The binder covers a surface of a DUF3224 domain-containing protein from Alteromonas where several strands lie alongside two loops, one of them rich in aspartate. The binder is a nanobody (VHH) of 115 residues. All structures and outcomes here are computed rather than measured, so real binding may differ.

Target sequence: MKKIVGEFDVELNPVEPTFMADDDNTVNRMTISKTYKGELSASGKGEMLSVVTPVQGSAGYVAMEIIKGSVEGKTGAFVVQHSGIMGPSGEALNIPIIPNSGSGELSGIVGSMQIKVNNGKHYYELEYGLQEPD

Starting nanobody: QVQLQESGGGLVQAGGSLRLSCAASGSDVSIAFMTWYRQAPGKQREWVATMMPNGKTFYASSVEGRFTLSRDNAKNTVYLQMNSLKPEDTAVYYCNLIRGLVSYWGQGTQVTVSS

The predicted pose of the binder on its target:
């Protein structure tokens, strides 16, 4: 497994959700558009569904994101799934690569991503491996 | 403490116009996601429009081209200009402010569109 790091730009644009809560929970649906820079040189496209509760710091989200471009010079695509829960007991964020979602030179890609935000800048860490091609 | 006060609702004839206001205190509208929702009797709450902190606006398909969001940062107020009103726009309109992982709601203002 290799680990690569870099920056990305992201735009999250609201879209009409298909359901709403009847209480003080706030449902949001957003499109994701990302530009990954560095050893992951790629675009990311997807959607996010989230709920923000009336309690400060308590929220959750899920997302699906297709990443297309290159990983350390290998060209292809793969898919990541996001799940995040934030609450009084802390935060849990998981962004695994969906098994068998790799294509092109990224066929057999496995691993996971981490995201960090510092001073308004977004950073990724991608830990990945390539399973033996057939 | 963040508080939101909606105003500008009322009774209007179909084809008419209204402007809703959402005045905020305790948080700056220019750094928040400012959203209008509406709820008609017996129906689920419906998203109407959102203004992002950078001023970009997004609208539900049912209101796009008829409703326009704006804000006045000096008055810490967001406006919803509603033109070409239809009877199906009749609802209680709620202002919502989201900053980070915190959401705040106003009490709502009634809009009634007669045919």
């Amino acid at each position: 497994m290799k680990k690569i790091v870099g920056e990305f730009d992201v735009e999250l644009n609201p879209v009409e959700p298909t359901f709403m809560a009847d209480d003080d929970n706030t449902v949001n649906r957003m499109t994701i558009s990302k530009t990954y820079k560095g050893e992951l040189s790629a675009s990311g496209k997807g959607e996010m569904l989230s709920v923000v509760t009336p309690v400060q710091g308590s929220a959750g989200y899920v997302a699906m994101e297709i990443i297309k471009g290159s990983v350390e010079g290998k060209t292809g695509a793969f898919v990541v799934q996001h799940s995040g829960i934030m609450g009084p007991s802390g935060e849990a964020l998981n962004i695994p690569i969906i098994p068998n979602s790799g294509s092109g030179e990224l066929s057999g890609i496995v691993g996971s991503m981490q995201i960090k935000v510092n001073n308004g800048k977004h950073y990724y860490e991608l830990e990945y491996g390539l399973q033996e091609p057939d | 403490q963040v508080q939101l006060q909606e105003s500008g609702g009322g009774l209007v004839q179909a084809g008419g116009s209204l402007r809703l206001s959402c005045a905020a205190s305790g948080s700056d509208v220019s750094i928040a996601f400012m959203t209008w929702y509406r709820q008609a009797p017996g129906k689920q709450r419906e998203w109407v429009a959102t203004m992002m902190p950078n001023g970009k606006t997004f609208y539900a398909s049912s209101v796009e081209g008829r409703f326009t969001l704006s804000r006045d940062n000096a008055k810490n107020t967001v406006y919803l200009q509603m033109n070409s009103l239809k009877p199906e726009d009749t609802a209680v309109y709620y202002c919502n402010l989201i900053r980070g992982l915190v959401s705040y709601w106003g009490q709502g203002t009634q809009v009634t569109v007669s045919s």

Numbering is sequential along each chain, with no antibody scheme. At the start, the nanobody's CDR2 lies against target residues Glu11 to Pro14, and CDR1 meets target Met30. CDR3 reaches target Thr26, Gln56, Gly57 and Met86, while the framework runs along the acidic loop. Each round edits the incumbent, meaning the best nanobody so far.

Problem: Can you tell whether F58M+L101G improves or worsens predicted binding?

Solution: It worsens it greatly. In the incumbent, Phe58 rests on target Asn13 and Pro14, and binder Leu101 on target Gly57 and Met86. The variant cannot be placed reliably. Losing either the ring or the leucine side chain could be responsible.

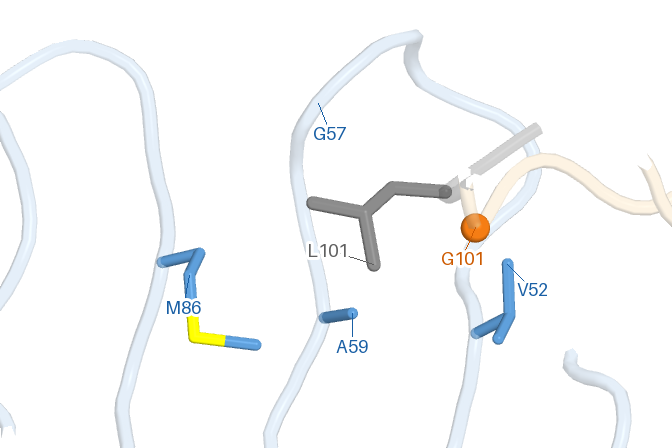
L101G is overlaid on the earlier pose near target Gly57 and Met86, with the old side chain gray, the new residue orange and target residues blue. Throughout, dashed lines are the polar contacts of just the one model drawn; the discussion ignores those that don't recur across predictions.

Problem: If we swap in F58T, is the binder expected to hold on any differently?

Solution: Yes, it loses much of its predicted hold, and no dependable pose emerges. Small, polar threonine probably cannot replace the broad ring covering target Asn13 and Pro14.

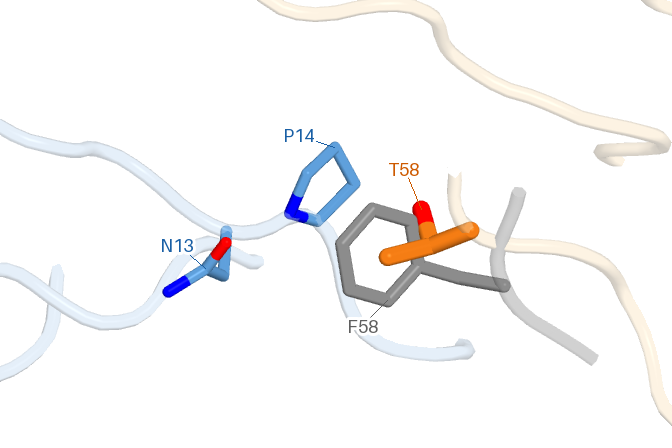
F58T is shown beside target Asn13 and Pro14.

Problem: Judge T50F+F58Y: does predicted binding drop?

Solution: Yes, sharply. Binder Thr50 and Phe58 both touch target Pro14, so enlarging both may crowd it, although the variant gives no trustworthy structure to check.

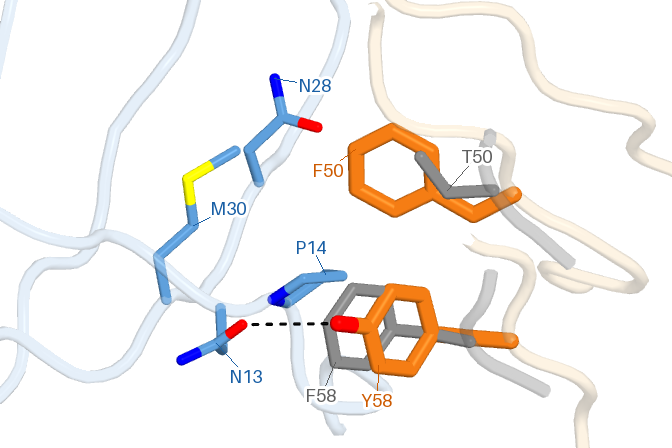
T50F+F58Y is shown with target Asn13, Pro14, Asn28 and Met30.

Problem: Is modelled complex formation favoured or disfavoured by G100D+V102R?

Solution: Favoured, and both edits enter the incumbent. Where binder Val102 touched target Gln56, Arg102 lies along target Pro54, Val55 and Gln56 and hydrogen-bonds to the Pro54 backbone. Binder Asp100 grazes this loop, where glycine had no steady contact, and binder Gln44 picks up target Phe19. Arginine's reach is a plausible cause, but the edits are not separated.

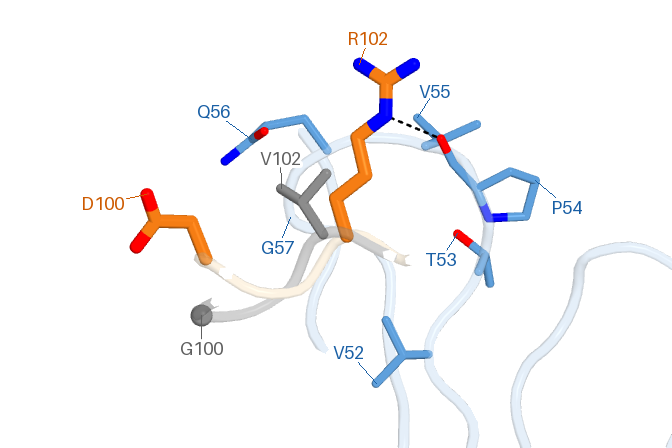
G100D+V102R is shown along target Val52 to Gly57.

Problem: What's the verdict on K56V+S103R?

Solution: Unfavourable, with far weaker predicted binding and no reliable pose. Valine cannot keep binder Lys56's salt bridge to target Glu11, and arginine may be too long to replace binder Ser103's hydrogen bond to target Thr26. Either could explain the loss.

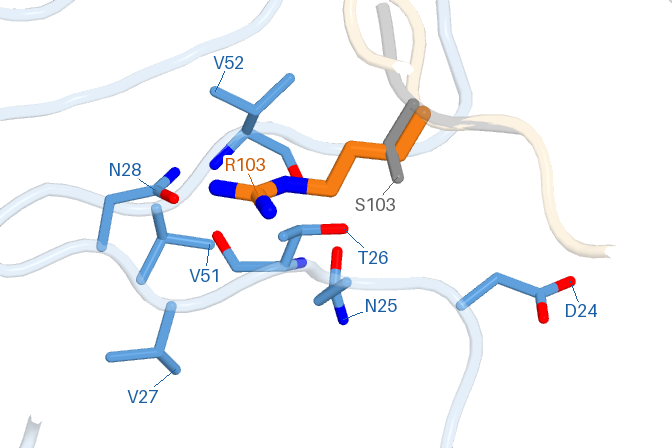
S103R is overlaid on the earlier pose near target Asp24, Thr26 and Val52.

Problem: Can you tell whether F33T+N96E+L101V improves or worsens predicted binding?

Solution: It worsens it. Binder Thr33 loses phenylalanine's contact with target Met30. Binder Glu96 hydrogen-bonds to target Thr26, which asparagine only brushed, but binder Ser103 loses its own bond there. Binder Val101 keeps leucine's partners. Uncovering the methionine may be part of the cost.

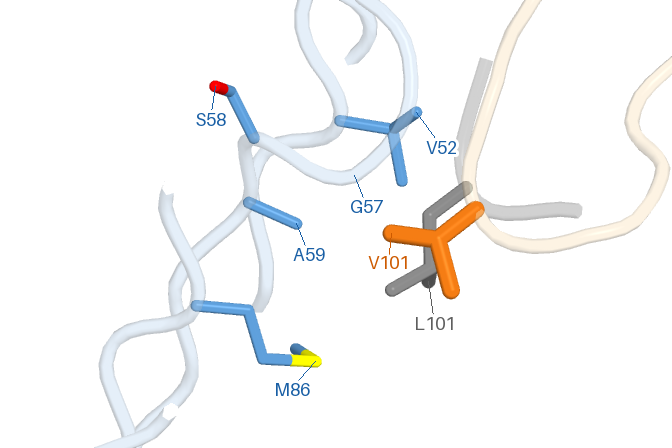
L101V is shown with target Gly57, Ala59 and Met86.

Problem: If we swap in F58Y, is the binder expected to hold on any differently?

Solution: Yes, its predicted hold weakens. Tyrosine keeps the packing against target Asn13 and Pro14 and adds a hydrogen bond to Asn13, while binder Gln44 leaves target Phe19. These contacts do not clearly explain the decline, and an extra hydrogen bond is no guarantee of a gain.

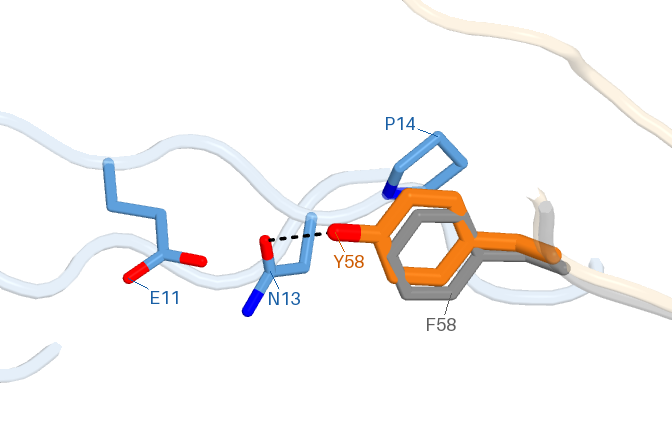
F58Y is shown beside target Glu11, Asn13 and Pro14.

Problem: Judge T50G+F58Y+L101I: does predicted binding drop?

Solution: Yes, it drops. Binder Gly50 gives up threonine's contact with target Pro14, which binder Phe33 now touches, and Ile101 preserves leucine's contacts. The tyrosine again bonds to target Asn13. Since F58Y alone is already a setback, the other edits cannot be assigned blame.

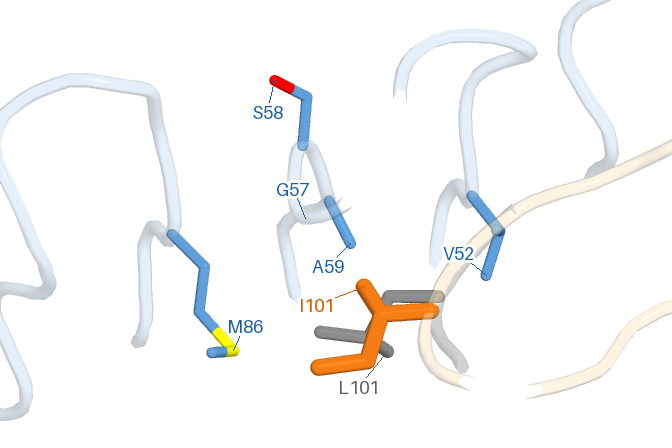
L101I is shown with target Gly57, Ala59 and Met86.

Problem: Is modelled complex formation favoured or disfavoured by F58V+L101F?

Solution: Strongly disfavoured, with no convincing placement. Valine offers target Asn13 and Pro14 less surface than the ring did, while phenylalanine adds bulk where leucine met target Gly57 and Met86. Lost packing, crowding or both may be at work.

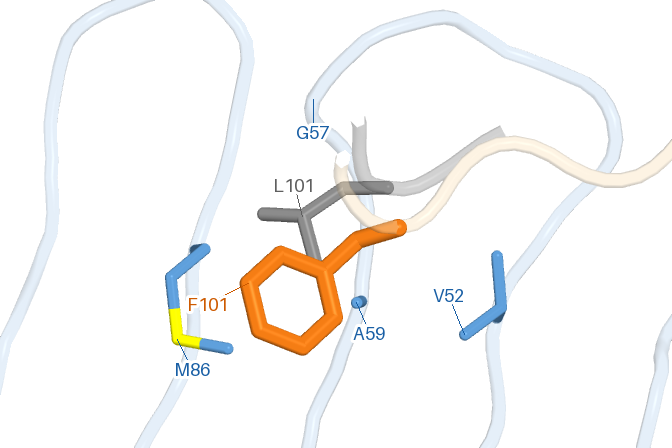
L101F is overlaid on the earlier pose near target Val52, Gly57, Ala59 and Met86.

Problem: What's the verdict on F58H+S103K?

Solution: Unfavourable: predicted binding is far weaker and the pose uncertain. Histidine brings a smaller, more polar ring to target Pro14, and lysine replaces the serine bonded to target Thr26 with a long, charged chain. Their effects cannot be told apart.

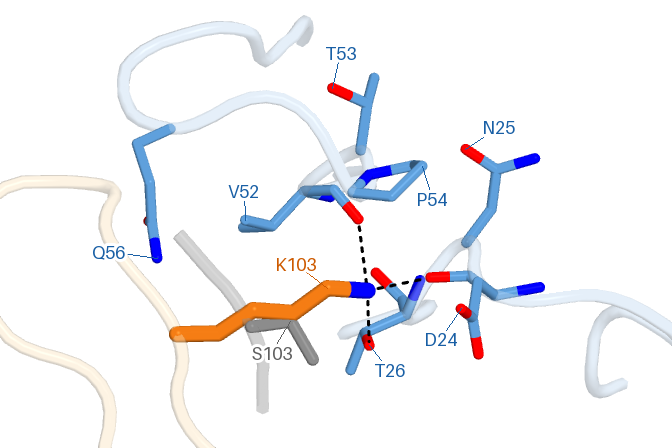
S103K is shown near target Asp24, Thr26, Val52 and Pro54.

Problem: Can you tell whether F58Q+S103N improves or worsens predicted binding?

Solution: It worsens it greatly, leaving no reliable structure. Asparagine could in principle still bond to target Thr26, whereas glutamine removes the ring from target Asn13 and Pro14. The result for F58T makes ring loss the likelier cause.

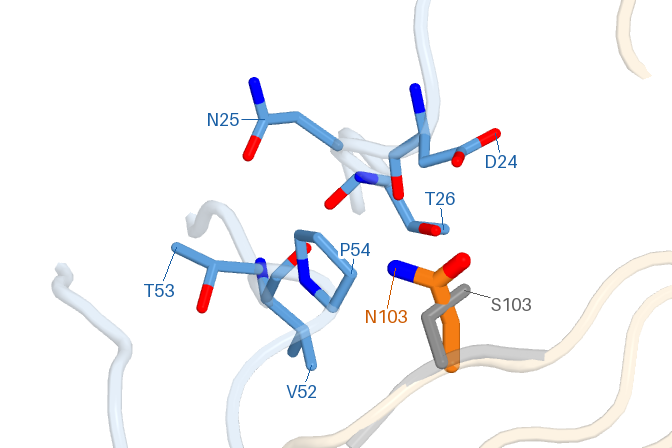
S103N is overlaid on the earlier pose near target Asp24, Thr26 and Val52.

Problem: If we swap in F33M, is the binder expected to hold on any differently?

Solution: Yes, it is predicted to hold on far better, and F33M joins the incumbent. Methionine touches target Met30 just as phenylalanine did, and binder Gln44 loses target Phe19, so the contacts do not explain the gain. A flexible side chain may simply fit more easily than a rigid ring.

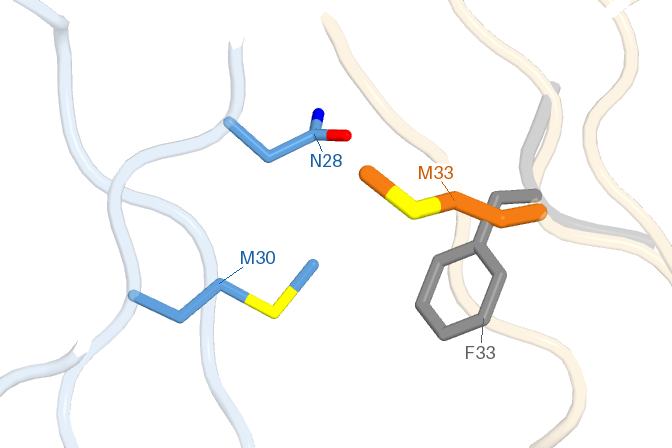
F33M is shown beside target Asn28 and Met30.

Problem: Judge N54D+F58I+I98G: does predicted binding drop?

Solution: Yes, steeply. Binder Ile58 keeps target Pro14 but loses Asn13, and binder Gly98 gives up isoleucine's packing against target Thr26 and Val52. Binder Asp54 loses a faint contact with target Glu11, which may repel it. Binder Arg45 also slips from target Met20 and Ala21. The damage may well be shared.

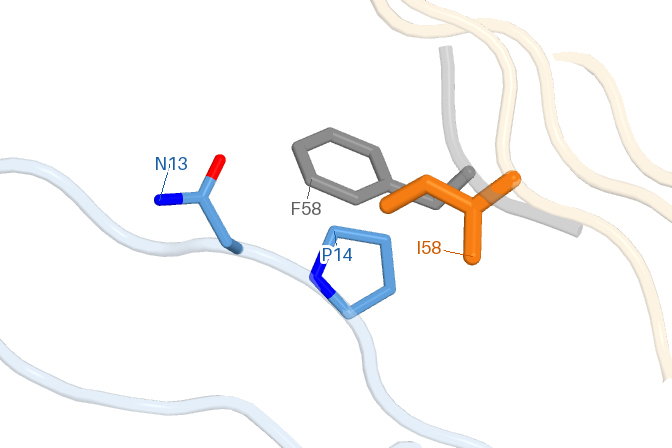
F58I is shown beside target Asn13 and Pro14.

Problem: Is modelled complex formation favoured or disfavoured by D100L+R102L+S103A?

Solution: Disfavoured. Binder Leu102 still covers target Pro54 to Gln56 but lacks arginine's hydrogen bond. Binder Ala103 only skims target Thr26, Val52 and Thr53, where serine bonded or packed, and binder position 100 stays peripheral. This suggests that hydrophobic contact alone serves this patch less well.

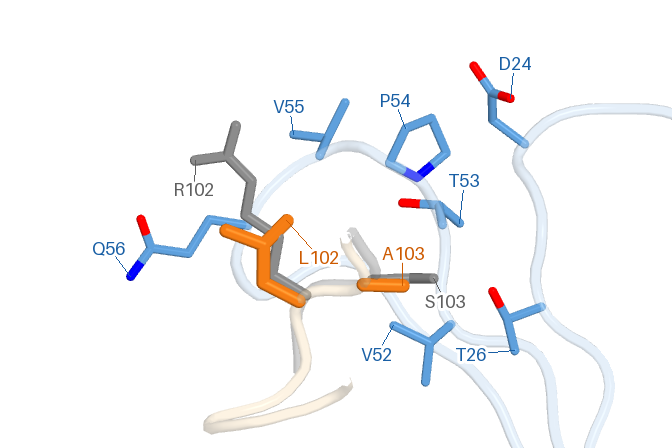
R102L+S103A is shown with target Thr26 and Val52 to Gln56.

Problem: What's the verdict on M33I+T57A+S103N?

Solution: Favourable: predicted binding improves, and all three edits are carried forward. Binder Asn103 keeps serine's bonds to target Thr26 and Thr53, adds bonds to the backbone of target Asp24 and Val52, and rests against target Pro54. Binder Ile33 only brushes target Met30, but binder Met52 now packs there. Binder position 57 has no steady contact before or after, and binder Glu46 no longer sits near the like-charged target Glu16. Asparagine's amide, which can both donate and accept hydrogen bonds, is a plausible contributor, though it is not tested alone.

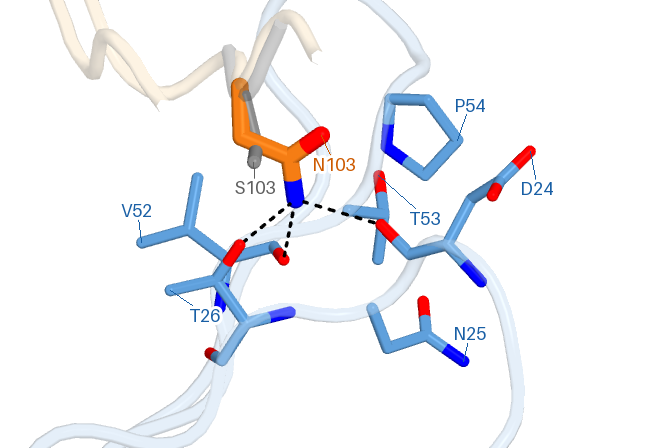
S103N is shown among target Asp24, Thr26, Val52, Thr53 and Pro54.

Problem: Can you tell whether F58Y+R102T improves or worsens predicted binding?

Solution: Neither; it looks neutral, so the incumbent stays. Binder Tyr58 adds its bond to target Asn13. Binder Thr102 bonds to the backbone of target Gly57 in place of Pro54 and loses target Val55. Nearby, binder Leu101 gains a backbone bond to target Ser58, while binder Asn96 and Ile98 let go of target Thr26 and binder Asp100 of target Gln56. Gains and losses may roughly cancel.

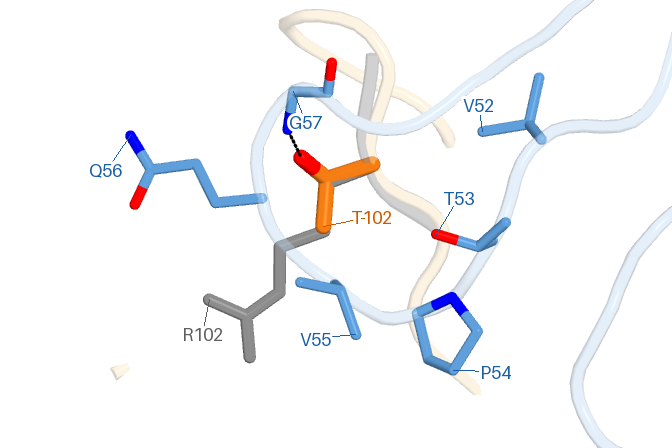
R102T is shown along target Val52 to Gly57.

The best design overall is the starting nanobody with F33I+T57A+G100D+V102R+S103N. It is predicted to bind far better than the start, and its interface is modelled with confidence.

Final nanobody: QVQLQESGGGLVQAGGSLRLSCAASGSDVSIAIMTWYRQAPGKQREWVATMMPNGKAFYASSVEGRFTLSRDNAKNTVYLQMNSLKPEDTAVYYCNLIRDLRNYWGQGTQVTVSS

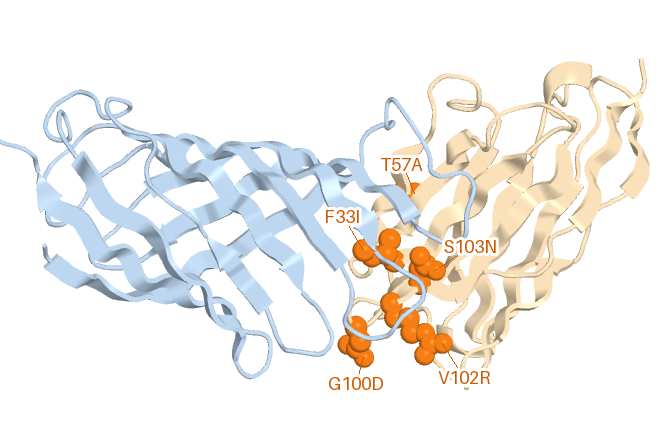
The whole final complex is shown with the target pale blue, the binder pale orange and side chains that differ from the start as orange spheres.

The predictions favour a binder that keeps phenylalanine at position 58, over target Asn13 and Pro14. Tyrosine is at best neutral in combination, and every variant with another replacement fares far worse. Around that ring, the best design retains Thr50 and Met52 against target Pro14, and Lys56 paired with target Glu11. At binder position 33, near target Met30, the favoured side chains are hydrophobic and non-aromatic: methionine on its own evidence, and isoleucine alongside other edits.

In CDR3, the predictions favour packing combined with hydrogen bonds to the target backbone. Binder Ile98 covers target Thr26 and Val52, binder Leu101 reaches target Met86, binder Arg102 follows target Pro54 to Gln56, and binder Asn103 links target Asp24 and Thr26 with Val52 and Thr53. The framework's Tyr37, Arg45, Trp47, Ser61 and Trp105 line the acidic loop, though no edit tests them. Beyond replacing Phe58, the binder changes to avoid are glycine at 50, 98 or 101, long cationic chains at 103, loss of the Lys56 salt bridge and nonpolar replacements at 102 and 103, with the caution that each was tried only together with other edits.